Biochemist: How does a binder grip a site made of an exposed strand edge and flanking helices, where many side chains are small and much of the chemistry is backbone? The target is a TIGR01244 family protein from Hyphomicrobiales.

Target sequence: MDIKQIDDCFSTTGQIRPEQVEALAAEGYRLIVCNRPDGEDAGQPAFAEIAEAASKAGISAVHIPMTGAPTGAQVDALRNAMAGVDGKILGYCRSGARSQKIHAALND

Starting minibinder, 93 residues: QQQQRSRSVRVEVYSRDGNYFLRLTDLYNGFALVRRFSEESLERSLRRFYRNFLQNYPIYFESSERTRERSNFTLEELLREFRRLIRRLRRRQ

A model of the two together, with the target as the first chain:
């Protein structure tokens, strides 16, 4: 898993699998952000599968699917989901690029 | 006058493996949040979401026993419903 740290609390990566979530929780991640719409690729885990794994690991997950540049509604949703998180946050999509873009939009 | 198109946010509370979770589903935008909370943090979390997100949209409320739909919830109404649901979830455990 190739995780790119963006700032002190936010990192990005490509598609994760449900079986990786427990290890991520053990590494201090407390919120998983999915910026990938369901059904982009065959064999892609649905967000519901990731959220189920997150629940079992005792951490939070949010689905903010993006197909292009982040919208105001998507940025607001991310800001609200991150509020009060005491720990690391991991954003993912197919490659991590969309998660990097929406994180960058938080500062604009 | 702006015609308000109804946008429902489904709000659910449930427990799993000794943790409580708040599930918020924005049916219009397709966003979903599953957030872990403690009873102590419920009010803080809900006040934040209400102030920044929920008060601008019709809300309906769903539990494992009954489905409810309401618009223009006050924060205190939502807190009462969640406390009630948490008590019921405790009894099932």
């Amino acid at each position: 898993m190739d995780i790119k740290q963006i700032d002190d609390c936010f990192s990005t990566t490509g598609q994760i699998r449900p079986e990786q979530v427990e290890a991520l929780a053990a590494e201090g991640y407390r919120l998983i952000v999915c910026n990938r719409p369901d059904g982009e690729d065959a064999g892609q885990p649905a967000f519901a599968e990731i959220a189920e794994a997150a629940s079992k690991a005792g951490i939070s997950a949010v689905h903010i699917p993006m197909t292009g540049a982040p919208t105001g509604a998507q940025v607001d949703a991310l800001r609200n989901a991150m509020a009060g998180v005491d720990g690391k946050i991991l954003g993912y999509c197919r490659s991590g690029a969309r998660s990097q873009k929406i994180h960058a939009a938080l500062n604009d | 006058q702006q015609q308000q198109r109804s946008r429902s946010v489904r709000v659910e509370v449930y427990s799993r493996d000794g943790n409580y979770f708040l599930r918020l589903t924005d049916l219009y935008n397709g966003f979903a949040l599953v957030r872990r909370f403690s009873e102590e943090s419920l009010e803080r979390s809900l006040r934040r979401f209400y102030r920044n997100f929920l008060q601008n949209y019709p809300i309906y409320f769903e539990s494992s026993e009954r489905t409810r739909e309401r618009s223009n919830f006050t924060l205190e109404e939502l807190l009462r419903e969640f406390r009630r649901l948490i008590r019921r979830l405790r009894r099932r455990q």

Structural biologist: In general, by satisfying backbone hydrogen bonds and covering nonpolar patches. Every structure and binding outcome here comes from computation, not experiment.

Biochemist: Is binding enhanced by the binder substitutions F21Q+F31L?

Structural biologist: No, it is predicted to be greatly diminished, with no reliable placement on the target. Originally, F21 in binder strand 2 rests on target S55, while F31 in strand 3 covers target I64, P65, A73, Q74 and A77. Losing either ring could cost packing.

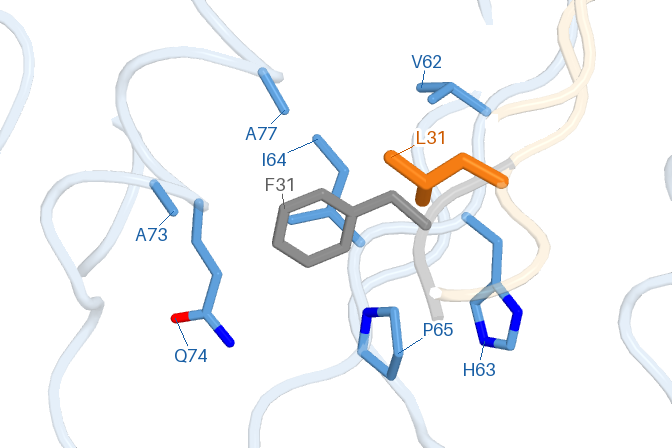
F31L near target I64, P65 and A77, with the old side chain gray, the new one orange and target residues blue. Dashes in these pictures mark polar contacts in a single prediction; the description keeps to bonds found in a majority of the models.

Biochemist: Rank R16D+F21Y against the running best, still the starting design.

Structural biologist: The reference is predicted to bind more strongly. R16 in binder strand 1 forms a salt bridge with target E52, which aspartate might repel. The variant's placement is uncertain, though, and the tyrosine's share unknown.

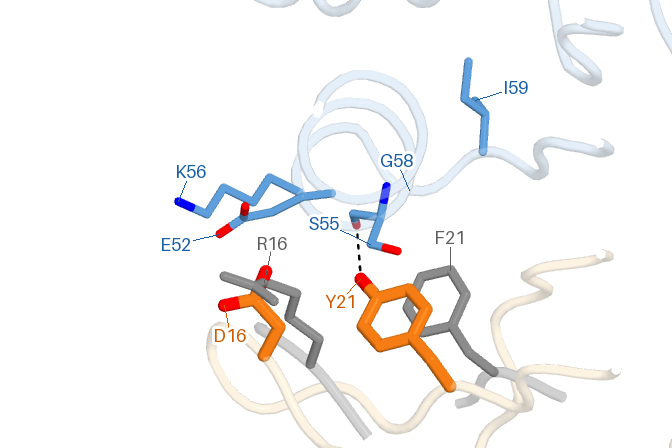
R16D+F21Y near target E52, S55 and K56.

Biochemist: Where does R16Y+F21M+F31Y+R36T land?

Structural biologist: Far below the running best in the prediction, without a trustworthy pose. It removes the salt bridge's positive partner, alters both phenylalanines and shortens binder R36, which lies against target G58. No single substitution can be blamed.

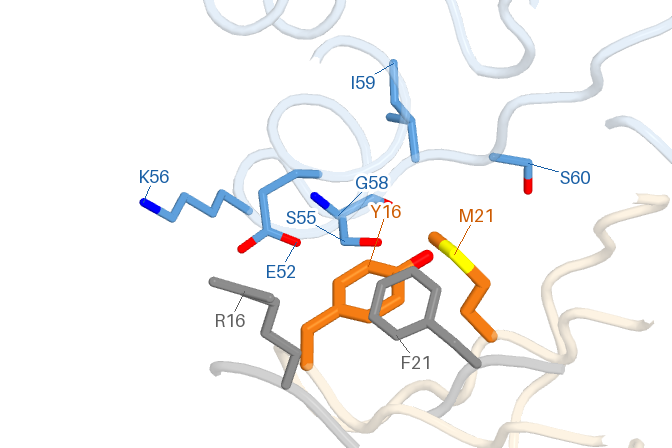
R16Y+F21M laid onto the earlier design's pose, near target E52, S55 and K56.

Biochemist: Does F31L+R35K enhance binding?

Structural biologist: No, predicted binding falls sharply, and no convincing complex emerges. R35 in binder strand 3 hydrogen-bonds to the backbone of target A81, A83 and G84. Lysine keeps the charge but may not span those groups, and leucine may cover less than the ring it replaces.

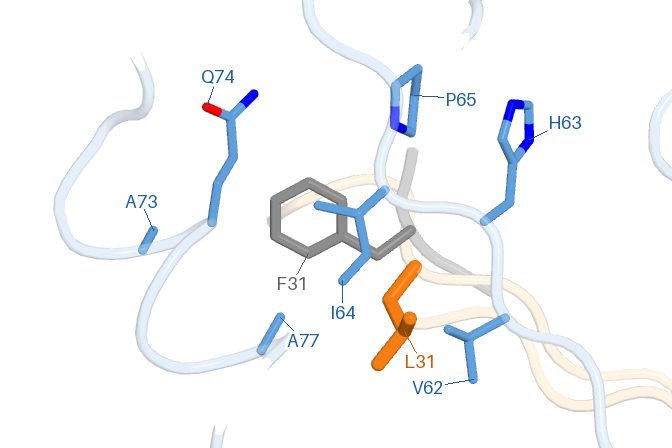
F31L beside target I64, P65, Q74 and A77.

Biochemist: Which binds more strongly, R35Q+R88E or the running best?

Structural biologist: The running best, by prediction. Glutamine merely grazes target S60, giving up the arginine's backbone bonds, a plausible cause. Binder position 88, in helix 2, has no lasting target contact either way.

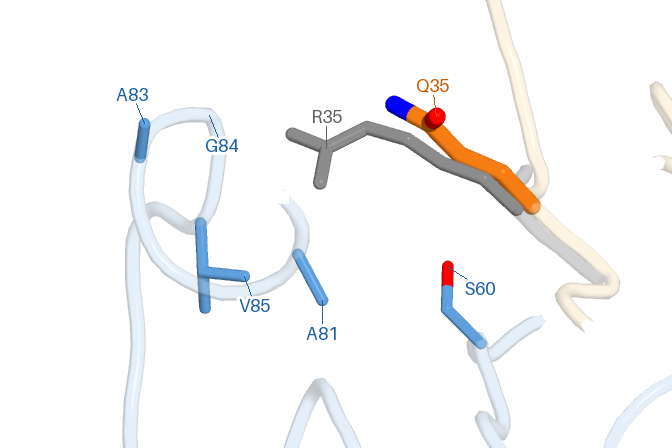
R35Q with target S60, A81, A83 and G84.

Biochemist: Where does N19Y+R35Y fall?

Structural biologist: Far below in computed binding, so the starting design stays. N19 in binder strand 2 only brushes target G58, while the other substitution again removes the hydrogen-bonding arginine. Without a dependable pose, I cannot say what either tyrosine does.

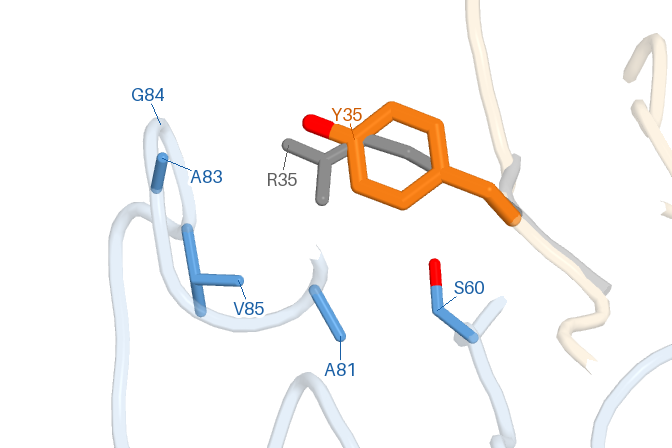
R35Y with target S60, A81, A83 and G84.

Biochemist: Is binding enhanced by A32T?

Structural biologist: Yes, in the prediction, and it becomes the running best. This strand 3 position keeps its backbone hydrogen bond with target H63 and now also packs against target F47. Threonine's branched side chain suits strands and reaches farther than alanine. That apparently outweighs losses elsewhere: binder R35's bonds to target A81 and A83, and binder R48's packing on target A83.

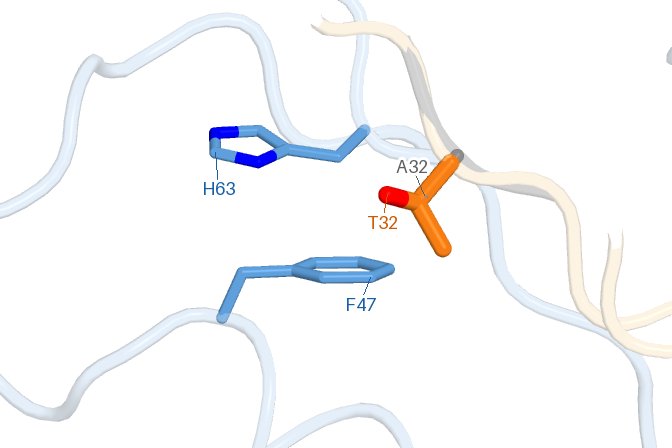
A32T beside target F47 and H63.

Biochemist: Rank Y14F+S15R+L33F+R35L against that design.

Structural biologist: The variant appears stronger in the model, and all four carry forward. In strand 3, binder F33 extends leucine's contact with target V62 to A77 and A81, plausibly filling a nonpolar patch. Binder R48 gains contacts with target N80 and A83. Binder R35 is already only loosely engaged, so leucine may sacrifice little. In strand 1, Y14F gives up a hydrogen bond to target S55, and position 15 makes no steady contact. The round cannot apportion credit.

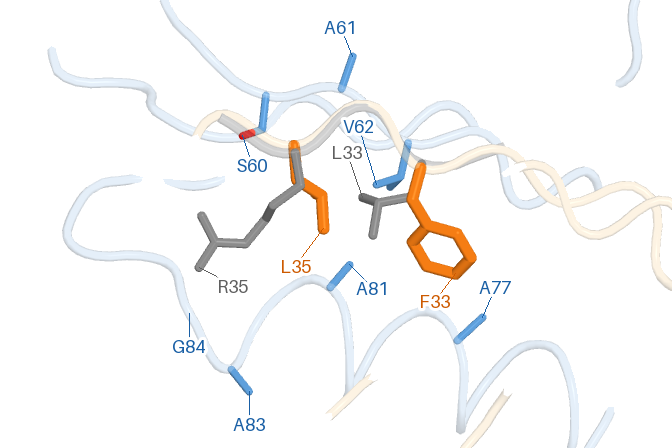
L33F+R35L near target S60, V62, A77 and A81.

Biochemist: Where does L35V+N52H land?

Structural biologist: On par in the prediction, and it is not kept. Either residue at binder position 35 just skims target S60. In binder helix 1, histidine loses N52's hydrogen bond to target N80, with no evident net cost.

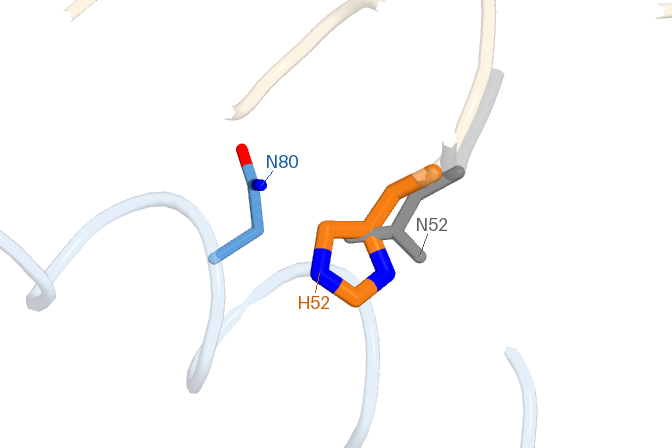
N52H beside target N80.

Biochemist: Does D17A+F31Y+F33Y+N52P enhance binding?

Structural biologist: No, modelled binding is diminished. Binder A17, in a loop, gains packing on target K56, and the tyrosines keep their predecessors' contacts except target A73. But binder positions 48, 49 and 52 all lose their hold on target N80. Proline may distort helix 1, though the added hydroxyls could also be costly against nonpolar surface.

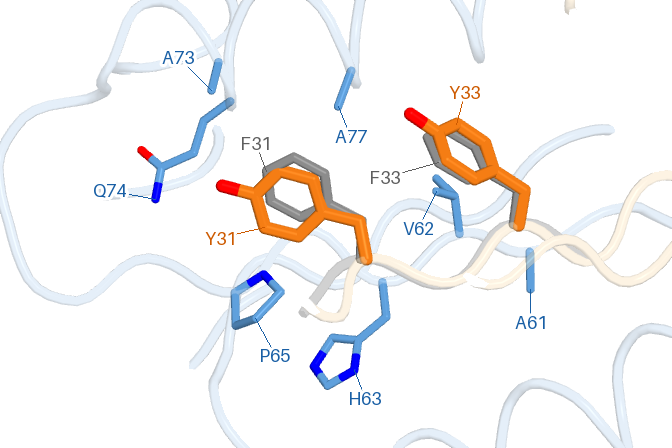
F31Y+F33Y near target V62, P65, Q74 and A77.

Biochemist: Which is stronger, F53Y+F82V or the running best?

Structural biologist: The variant is predicted stronger and takes over. In binder helix 1, F53 packs against target A77 and N80, whereas tyrosine only brushes those and A73. Binder position 82, in helix 2, makes no steady target contact. The contacts don't explain this gain.

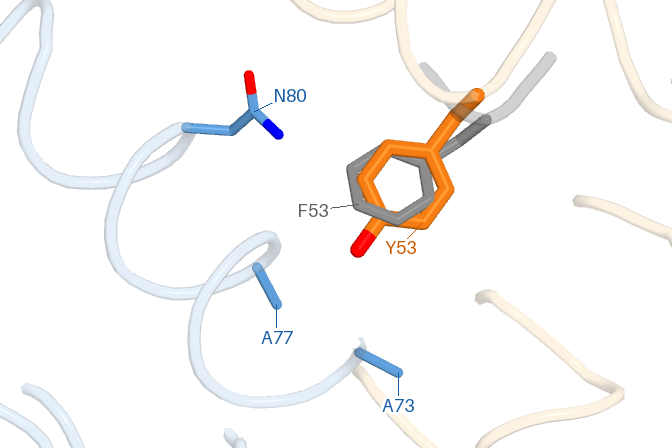
F53Y near target A73, A77 and N80.

Biochemist: Where does S45I+P58I land?

Structural biologist: Above the running best in the prediction, so both stay. Neither binder position, in helix 1 and strand 4 respectively, engages the target steadily before or after. Isoleucine may support the fold, particularly by replacing a strand proline, but that is inference.

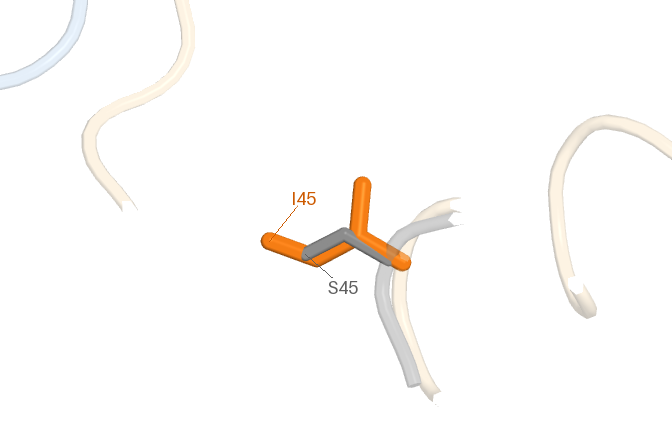
S45I, with no target residue close enough to draw.

Biochemist: Is binding enhanced by F31I+F73I+R88E?

Structural biologist: Yes, computed binding improves, making this the running best. Binder I31 holds target I64, Q74 and A77 but releases P65 and A73. Binder positions 73, in a loop, and 88 have no stable target contacts. Isoleucine's preference for strands might help, though any of the three could be responsible. Evidently position 31 can do without a ring here.

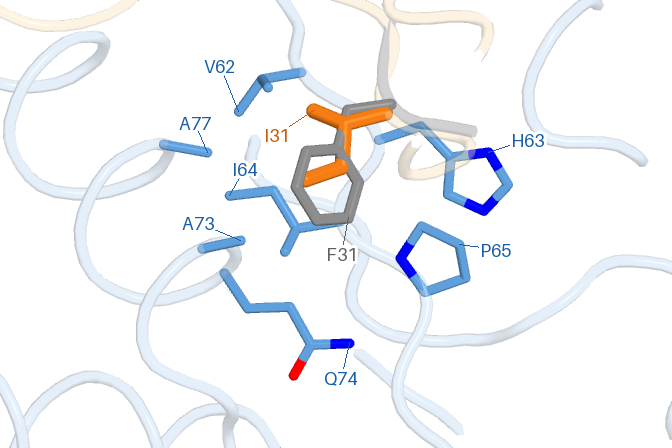
F31I near target I64, Q74 and A77.

Biochemist: Rank F21M+Y53I against the running best.

Structural biologist: They look equivalent in the model, so neither substitution is adopted. Methionine keeps target S55 but loses G58, and isoleucine trades target A77 for N80. New hydrogen bonds from binder N19 to the backbone of target S55 and K56 may compensate.

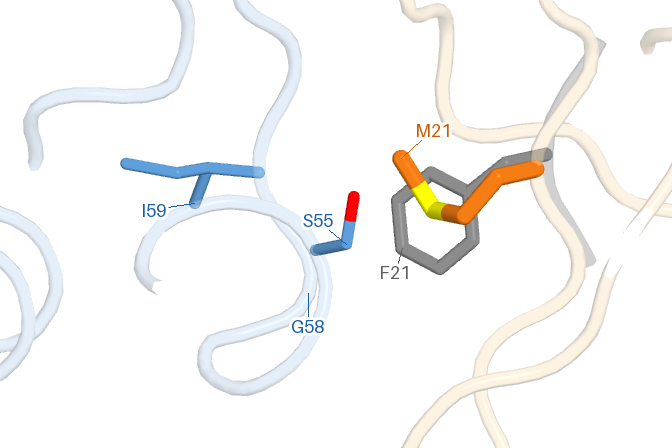
F21M near target S55, G58 and I59.

Biochemist: Where does F14H+R16H+F21V+V34S come out?

Structural biologist: Level, by prediction, leaving the running best unchanged. The salt bridge to target E52 goes, as does some packing around target S55, while binder N19 again picks up backbone bonds. Binder S34 still pairs with target A61, since that bond uses only main-chain atoms.

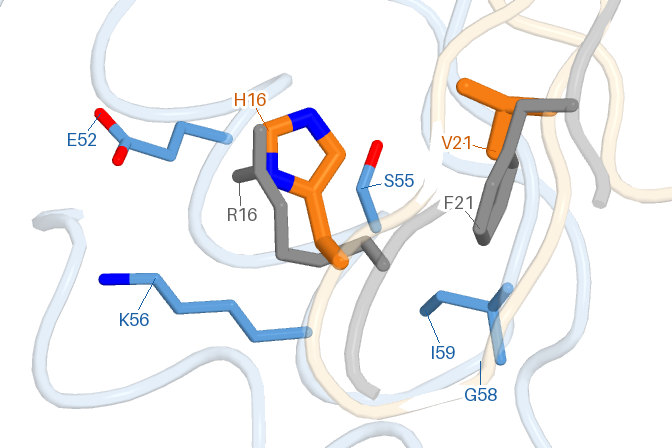
R16H+F21V near target E52, S55 and K56.

Biochemist: Does F21Y+L35I enhance binding?

Structural biologist: No, predicted binding is essentially unaltered, and the pair is dropped. Tyrosine adds a hydrogen bond to the backbone of target S55, and isoleucine still only grazes target S60. Binder R48 and N52 lose their bonds to target N80, perhaps cancelling any benefit.

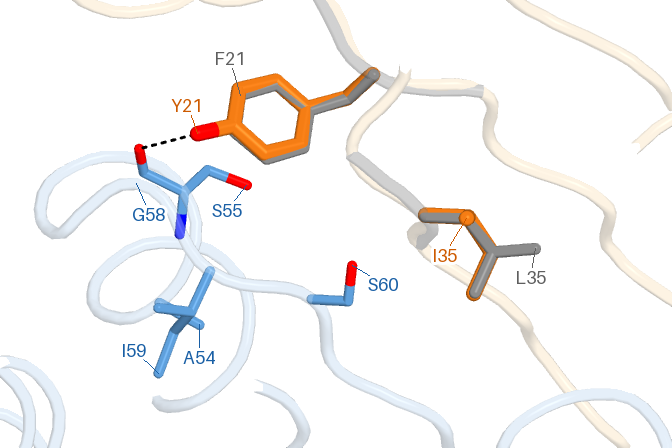
F21Y+L35I near target S55, G58 and S60.

Biochemist: Which design is best overall?

Structural biologist: The one carrying Y14F+S15R+F31I+A32T+L33F+R35L+S45I+F53Y+P58I+F73I+F82V+R88E. It is predicted to bind far better than the start, with a confidently modelled interface.

Its sequence: QQQQRSRSVRVEVFRRDGNYFLRLTDLYNGITFVLRFSEESLERILRRFYRNYLQNYIIYFESSERTRERSNITLEELLREVRRLIRELRRRQ

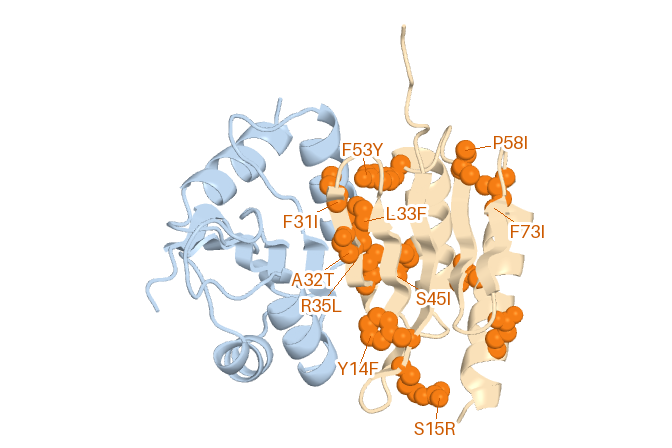
The whole final complex, target pale blue and binder pale orange, with side chains that differ from the start as orange spheres.

Biochemist: So what does this target want from a binder?

Structural biologist: The predictions favor a strand whose positions 32 and 34 pair with the backbone of target H63 and A61. Along it, they favor nonpolar I31 against target I64 and A77, aromatic F33 over target V62 and A81, and T32 reaching target F47, the only gain traced to a single substitution. On one flank, binder F14, R16 and F21 cover target S55, although some alternatives there come out even. On the other, binder R48 and N52 offer hydrogen bonds to target N80, with aromatic F49 and Y53 packing nearby. Positions off the interface appear to matter too.

They disfavor variants with aspartate at binder position 16, proline at 52, or leucine or tyrosine at 31, though each appears only alongside other substitutions. They also argue against replacing binder R35 while it bonds to the target backbone; once those bonds are gone, leucine is tolerated there.